# An antibody interface on an HPr family protein

The target was an HPr family phosphocarrier protein from unclassified Oscillospiraceae. Its site was a mostly helical surface that mixed hydrophobic side chains with polar and charged ones. Nothing here rests on measurement: all structures and outcomes were computed.

Target sequence: MEMKIRLATVQDAAMFVTKMENIAGDADLKLGSRTVDAKSLIGVLQLGVGQETVLDIHSDQEGERMKDVLKAYIV

Starting antibody Fv: VH: EVQLLESGGGLVQPGGSLRLSCAASGFTFSGRLMNWVRQAPGKGLEWVSSIFVLINLTYYADSLKGRFTISRDNSKNTLYLQMNSLRAEDTAVYYCARFGRESYDIWGQGTLVTVSS VL: QSVLTQPPSASGTPGQRVTISCTGTSSNIGGDDFVSWYQQLPGTAPKLLIYGNNYRPSGVPNRFSGSKSGTSASLAISGLRSEDFADYYCGTTLDKGPYVVFGGGTRLEIK

In silico complex, binder last:
Amino acid sequence: MEMKIRLATVQDAAMFVTKMENIAGDADLKLGSRTVDAKSLIGVLQLGVGQETVLDIHSDQEGERMKDVLKAYIV
Amino acid sequence: EVQLLESGGGLVQPGGSLRLSCAASGFTFSGRLMNWVRQAPGKGLEWVSSIFVLINLTYYADSLKGRFTISRDNSKNTLYLQMNSLRAEDTAVYYCARFGRESYDIWGQGTLVTVSS
Amino acid sequence: QSVLTQPPSASGTPGQRVTISCTGTSSNIGGDDFVSWYQQLPGTAPKLLIYGNNYRPSGVPNRFSGSKSGTSASLAISGLRSEDFADYYCGTTLDKGPYVVFGGGTRLEIK
Repeated sequence: MEMKIRLATVQDAAMFVTKMENIAGDADLKLGSRTVDAKSLIGVLQLGVGQETVLDIHSDQEGERMKDVLKAYIV
Repeated sequence: EVQLLESGGGLVQPGGSLRLSCAASGFTFSGRLMNWVRQAPGKGLEWVSSIFVLINLTYYADSLKGRFTISRDNSKNTLYLQMNSLRAEDTAVYYCARFGRESYDIWGQGTLVTVSS
Repeated sequence: QSVLTQPPSASGTPGQRVTISCTGTSSNIGGDDFVSWYQQLPGTAPKLLIYGNNYRPSGVPNRFSGSKSGTSASLAISGLRSEDFADYYCGTTLDKGPYVVFGGGTRLEIK
């Protein structure tokens, strides 16, 4: 499942990764051709805060559950 | 087995200092949001401080700003609370807690801090 | 004063059902915030009982259930047992804080 998100600040990125650590399965954060592990704060910060990015949660069941949890970041 | 174990509580005079420790095991400590929560005798639960362990980003209850410092040592998987200028109202059991699932999902057993003349 | 209001006490008899309320505002429980519940047995640390309004962690019996409606949340305990004598706290994450805010707690007595 894919959704567009924006992490406006370093705190937003840190909280986002904290929320992602509880999901089952893999998730990726993408900016153009760049892909990082959405569960890695270092990776997420390397994409840079403030960018519109695509979150790909590989499990559609987990993705549907996370829509509400991640609502503040969805653009 | 996921565990948190607090230590360093004791009896201290007003104006004194004390450092609490919380040893973490059974999970990736550096990736977590870790917390101190306290409970005064006969009272409810009160959030004290939080830290995003990896990036050392810290937060404090407004009433405690300037007196307490949360920190960690990632090589020891240990969370700390440095408490200075202690007052009688700081008397409480201090719990270490892990944030997960929009809640505190793992708690330590607590360590008692008593501030008394 | 806590942002979240709980009755200070509740009581029931073994085998009965009891509910404990947690009343917030439109900016927390009535909004997008998630409610959690914690059980604190006498002389012990709190334990997570309910998260995400109505989910149970592994090991929590299904006689514990959570719900959320409007600006209020409820913890229901069915089939009351003597070991359910404890203090119960609700909590939410406020919309911008990386922490949980607790209700005042409810002492449940088993008669």

HC and LC mark the binder's heavy and light chains, each numbered sequentially rather than by an antibody scheme. Every variant was made from, and compared with, the best design so far, called the parent.

In the starting model, CDR-H2 supplied much of the hydrophobic contact: HC Phe52 lay against target Ala14 and Met15, and HC Leu54 against target Leu41 and Ile42. Salt bridges joined HC Arg32 to target Glu21, HC Glu102 to target Lys19, and LC Asp32 to target Lys71.

## CDR-H2, CDR-H3 and the light-chain edge

Glycine in place of HC Leu54, with tryptophan in place of HC Leu57, was predicted to be severely damaging. HC Leu54 had covered target Leu41 and Ile42, and HC Leu57 had rested on target Gln11. The variant could not be placed reliably on the target. Glycine removes a side chain and tryptophan needs much more room, so either may have spoiled the fit.

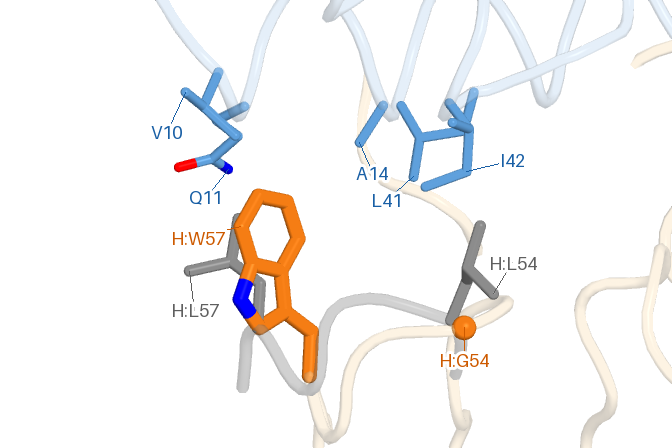
Glycine in place of HC Leu54 and tryptophan in place of HC Leu57, with old side chains gray, new ones orange, and target residues including Gln11, Leu41 and Ile42 blue. These views use one predicted model apiece and draw its polar contacts as dashes; the text goes by what most predictions agree on, which may be fewer bonds.

Leucine in place of HC Gly100, with serine in place of LC Asp32, was favored by the calculation, and this variant became the parent. The glycine had only grazed target Asn22, whereas leucine packed against target Glu21. Serine gave up the salt bridge to target Lys71 and just reached target Val69. The binder shifted, bringing HC Phe52 onto target Thr18, LC Phe34 onto target Asn22 and LC Pro98 onto target Met15, while some other contacts lapsed. The new packing may have outweighed the lost charge pair, though neither mutation was tested alone.

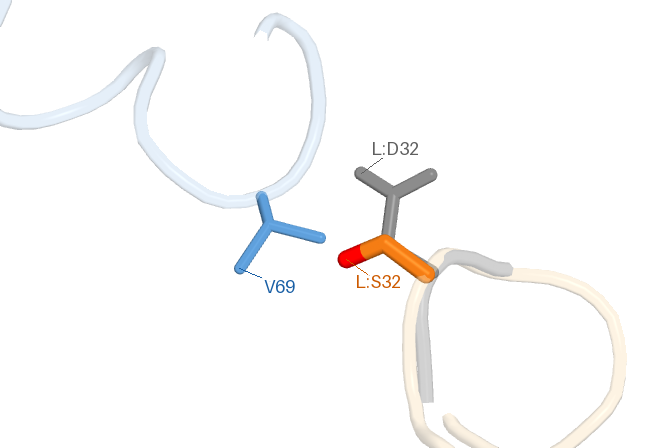
Serine in place of LC Asp32 near target Val69, with the old binder superimposed on the new pose.

The calculation strongly disfavored asparagine in place of both HC Leu57 and HC Phe99. Packing between HC position 57 and target Gln11 dwindled, and HC position 99 lost its faint contact with target Thr18 and Glu21. The shorter, polar asparagine perhaps covered the glutamine less well than leucine had, but the two effects could not be separated.

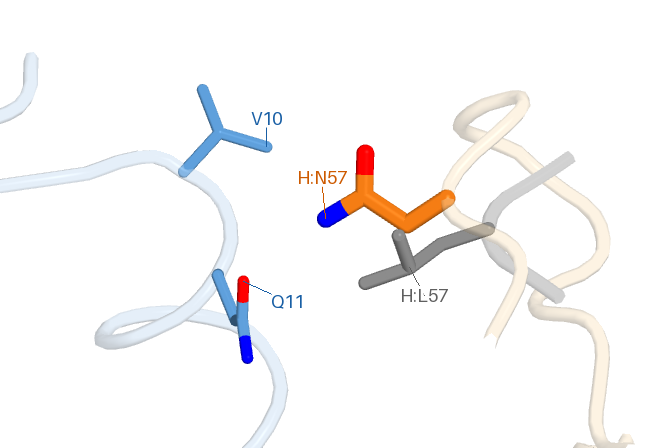
Asparagine in place of HC Leu57 beside target Val10 and Gln11.

## The hydrophobic surface around target Leu41 and Met15

Isoleucine in place of HC Leu54 was predicted to be damaging. Leucine had spanned target Leu41 and Ile42, while isoleucine kept only Ile42. These isomers are similarly hydrophobic, but isoleucine branches closer to the backbone, which suggested that shape mattered here.

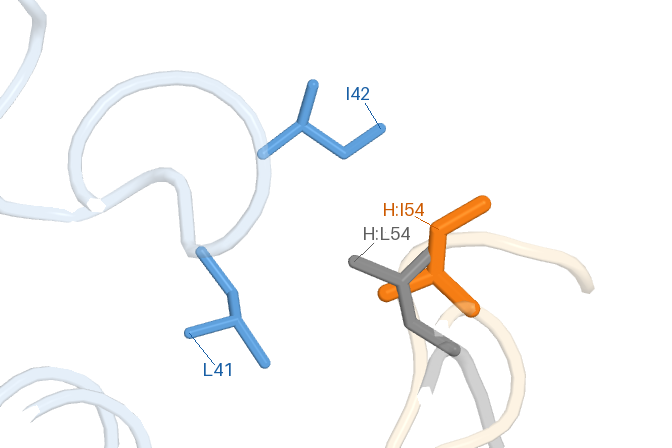
Isoleucine in place of HC Leu54 beside target Leu41 and Ile42.

Phenylalanine in place of HC Leu54 was also disfavored. Its ring settled on target Leu45 instead of Leu41 and Ile42. A larger hydrophobic group apparently could not make up for leucine's fit across that pair.

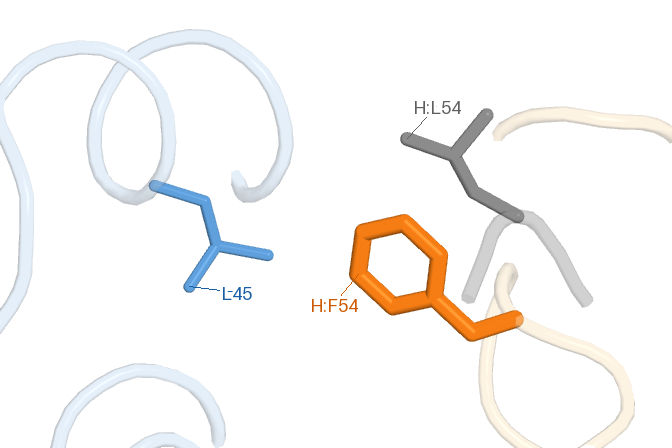
Phenylalanine in place of HC Leu54 near target Leu45, with the old binder superimposed on the new pose.

Serine in place of HC Phe52, combined with histidine in place of LC Pro98, was predicted to be highly damaging. The phenylalanine had covered target Ala14, Met15 and Thr18, and the proline had also met Met15. No dependable pose emerged for the variant. Both mutations put polar groups where nonpolar ones had faced this helix, a plausible source of the penalty.

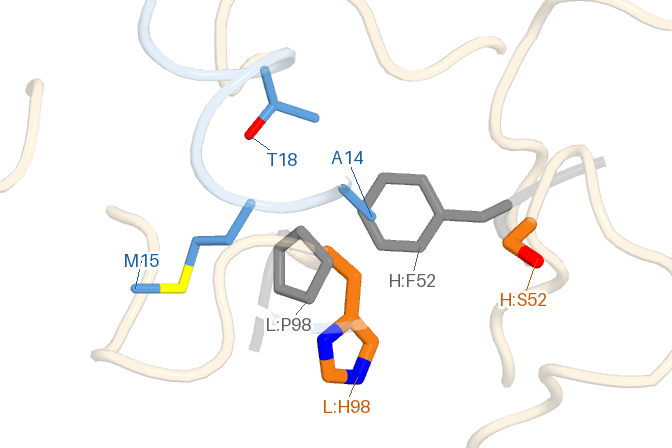
Serine in place of HC Phe52 and histidine in place of LC Pro98, with target Ala14, Met15 and Thr18.

## The charged surface around target Lys19 and Arg65

Tyrosine in place of HC Glu102, with methionine in place of LC Ser32, was heavily disfavored by the calculation. Tyrosine still lay against target Lys19 but, being neutral, could not keep the salt bridge. Methionine reached target Asp68, and LC Phe34 left target Asn22. The added packing seemed a poor exchange for what was lost.

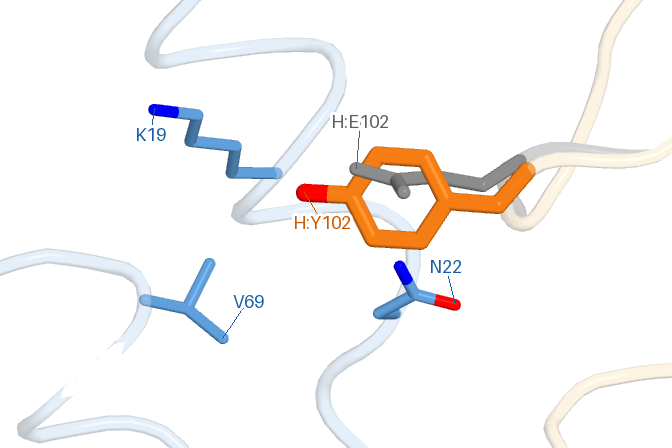
Tyrosine in place of HC Glu102 near target Lys19, Asn22 and Val69.

For valine in place of HC Arg101 and aspartate in place of HC Glu102, the predicted damage was large. Arginine had only brushed target Glu21 and Asn22, whereas valine packed against target Lys19 and Asn22 and made a backbone hydrogen bond to that lysine. Aspartate, however, lost the salt bridge to it, and the pose moved, drawing HC Phe52 off target Thr18. Aspartate has glutamate's charge but is one carbon shorter, so reach may have mattered.

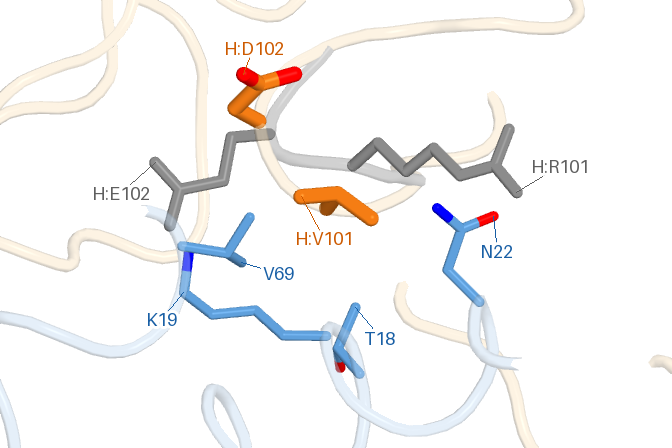
Valine in place of HC Arg101 and aspartate in place of HC Glu102 near target Thr18, Lys19 and Asn22, with the old binder superimposed on the new pose.

Lysine in place of LC Tyr55, with glutamate in place of LC Tyr99, was disfavored. LC Tyr55 had lightly touched target Arg65, and lysine brought a second positive charge close to it, probably causing repulsion. LC position 99 had no stable contact before or after. Elsewhere, HC Leu54 lost target Leu41 and HC Leu100 lost target Glu21.

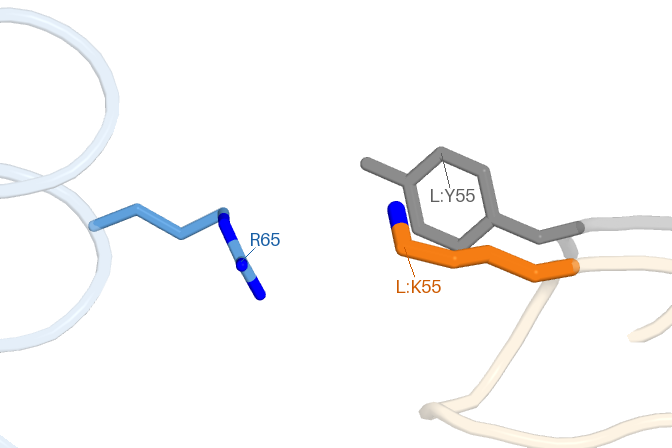
Lysine in place of LC Tyr55 beside target Arg65.

## CDR-H1 and the other loops around CDR-H3

Leucine in place of HC Ile55, with histidine in place of LC Phe34, was predicted to be very damaging. Leucine kept the contacts with target Val10 and Leu41 and added Leu45, although HC Leu57 left target Gln11. Histidine only skimmed target Asn22, Arg65 and Val69, where phenylalanine had packed against Asn22. The smaller, more polar ring may have been costly, but the leucine could also have contributed.

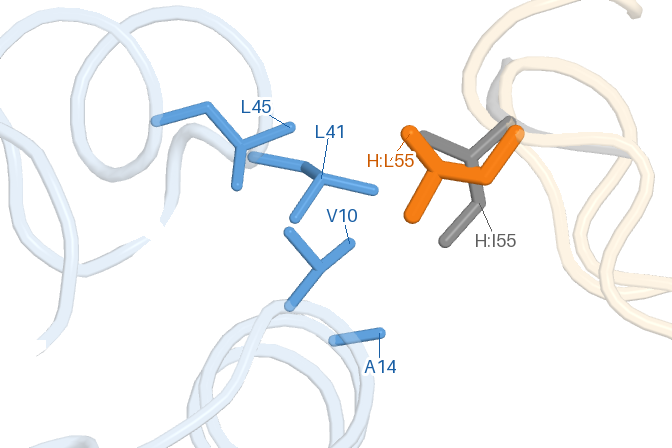
Leucine in place of HC Ile55 among target Val10, Ala14, Leu41 and Leu45.

Threonine in place of HC Leu33 and isoleucine in place of LC Thr93 were together strongly disfavored. The first lost a marginal contact with target Thr18, and the second gained one with target Met15. The binder also moved, separating HC Phe52 from target Thr18 and HC Leu54 from target Ile42. Such small local changes hardly explained the result, so an indirect effect on loop placement seemed possible.

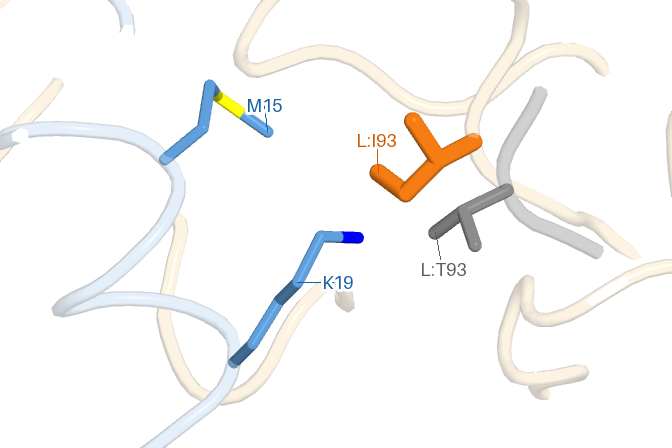
Isoleucine in place of LC Thr93 near target Met15 and Lys19.

Glutamate in place of HC Gly31 was predicted to be advantageous and was carried forward. Glycine had made no lasting contact. Glutamate formed hydrogen bonds to target Ser40 and the backbone of target Leu41, and packed against target Ile42. A carboxylate can accept hydrogen bonds from hydroxyls and backbone amides, so this single mutation probably added a polar anchor beside the hydrophobic patch.

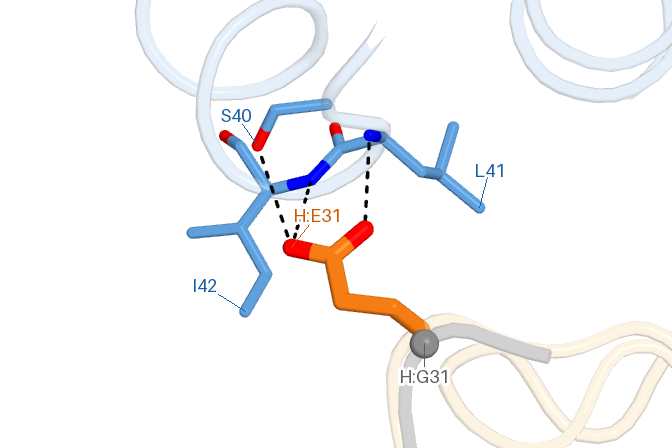
Glutamate in place of HC Gly31 beside target Ser40, Leu41 and Ile42.

## CDR-H3 and CDR-L1

Tyrosine in place of HC Phe99, with lysine in place of HC Arg101, was disfavored by the calculation. In this parent, phenylalanine lay against target Thr18 and arginine against target Glu21. The replacements kept both contacts, and lysine added a backbone hydrogen bond to that glutamate, so the contacts did not explain the decline.

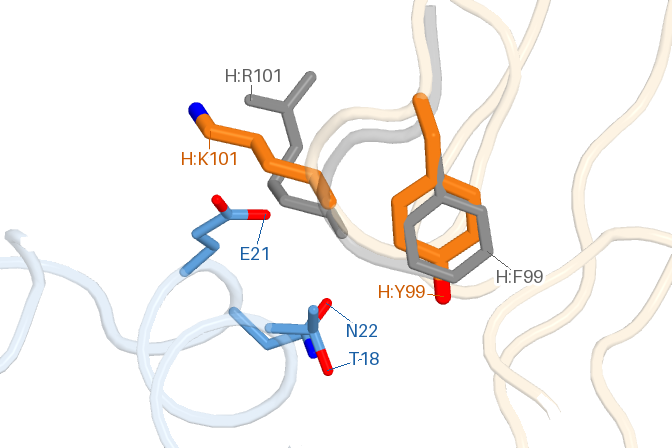
Tyrosine in place of HC Phe99 and lysine in place of HC Arg101, with target Thr18, Glu21 and Asn22.

Histidine in place of LC Ser32 was predicted to be tolerated, with essentially no change, and the parent was retained. Serine had no persistent contact in this parent, while histidine reached target Asp68. That extra contact apparently added little.

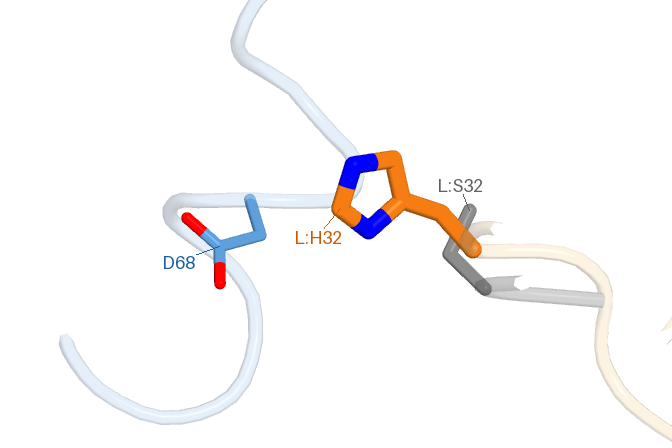
Histidine in place of LC Ser32 beside target Asp68.

The calculation favored glutamine in place of HC Phe99 together with serine in place of LC Asp33, and both were kept. Glutamine gave up the ring's packing on target Thr18, and neither new residue held a stable target contact. Elsewhere, HC Glu102 gained a hydrogen bond to target Asn22, while HC Phe52 lost target Met15. The benefit may have been indirect and could not be assigned to either mutation.

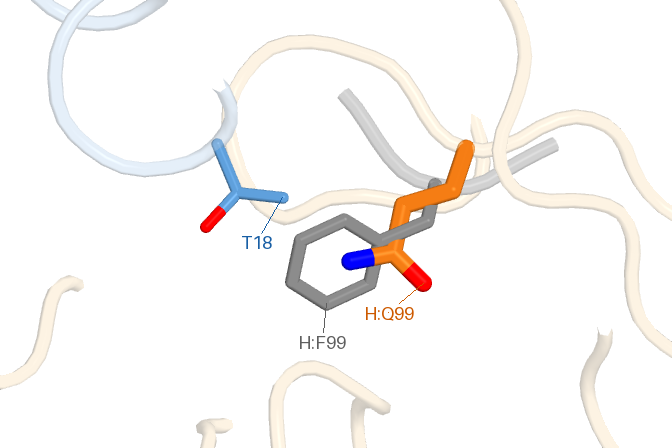
Glutamine in place of HC Phe99 near target Thr18.

Isoleucine in place of HC Leu100, with tyrosine in place of HC Arg101, was predicted to be damaging. Tyrosine preserved the packing and backbone hydrogen bond that arginine now made with target Glu21. Isoleucine, unlike leucine, scarcely reached that glutamate, so its different branching was a possible cause.

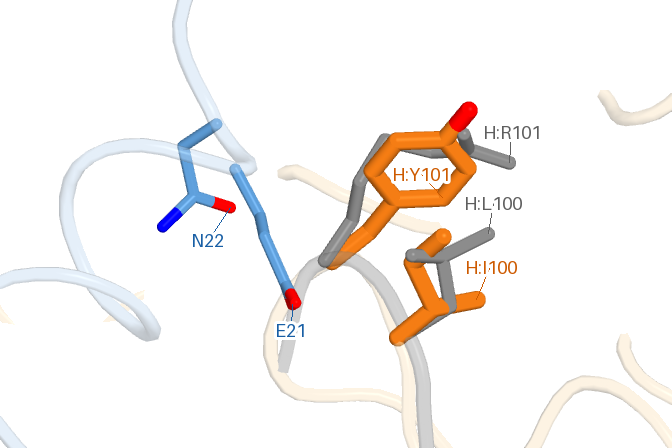
Isoleucine in place of HC Leu100 and tyrosine in place of HC Arg101 beside target Glu21 and Asn22.

## The whole interface

The best design carried HC Glu31, Gln99 and Leu100 with LC Ser32 and Ser33. The calculation strongly favored it over the start, and its interface was predicted with confidence.

Final design: VH: EVQLLESGGGLVQPGGSLRLSCAASGFTFSERLMNWVRQAPGKGLEWVSSIFVLINLTYYADSLKGRFTISRDNSKNTLYLQMNSLRAEDTAVYYCARQLRESYDIWGQGTLVTVSS VL: QSVLTQPPSASGTPGQRVTISCTGTSSNIGGSSFVSWYQQLPGTAPKLLIYGNNYRPSGVPNRFSGSKSGTSASLAISGLRSEDFADYYCGTTLDKGPYVVFGGGTRLEIK

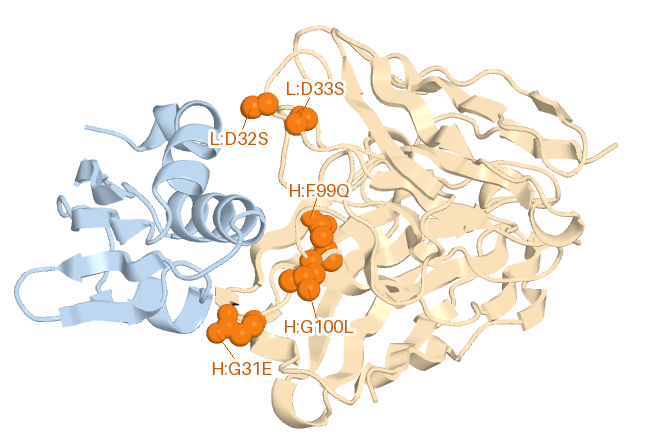
The whole final complex, with the target pale blue, the binder pale orange and side chains that differ from the start as orange spheres.

The predictions favored well-fitted hydrophobic cover from CDR-H2. The clearest case was HC Leu54 across target Leu41 and Ile42, accompanied by HC Phe52 on target Ala14 and Thr18, HC Ile55 on target Val10 and HC Leu57 on target Gln11. Nonpolar contact continued with HC Leu100 on target Glu21, LC Pro98 on target Met15, and LC Phe34 on target Asn22, Met66 and Val69.

Around that cover, they favored long charged side chains: HC Glu31 at target Ser40 and the adjoining backbone, HC Glu102 at target Lys19 and Asn22, and HC Arg101 and the unmutated HC Arg32 at target Glu21. LC position 32 accepted serine or histidine, and HC position 99 did not need a ring.

The predictions argued against reshaping HC Leu54. Less certainly, because those mutations came in pairs, they also argued against polar replacements for HC Phe52 or LC Phe34, a shorter or neutral residue at HC position 102, and a positive charge beside target Arg65.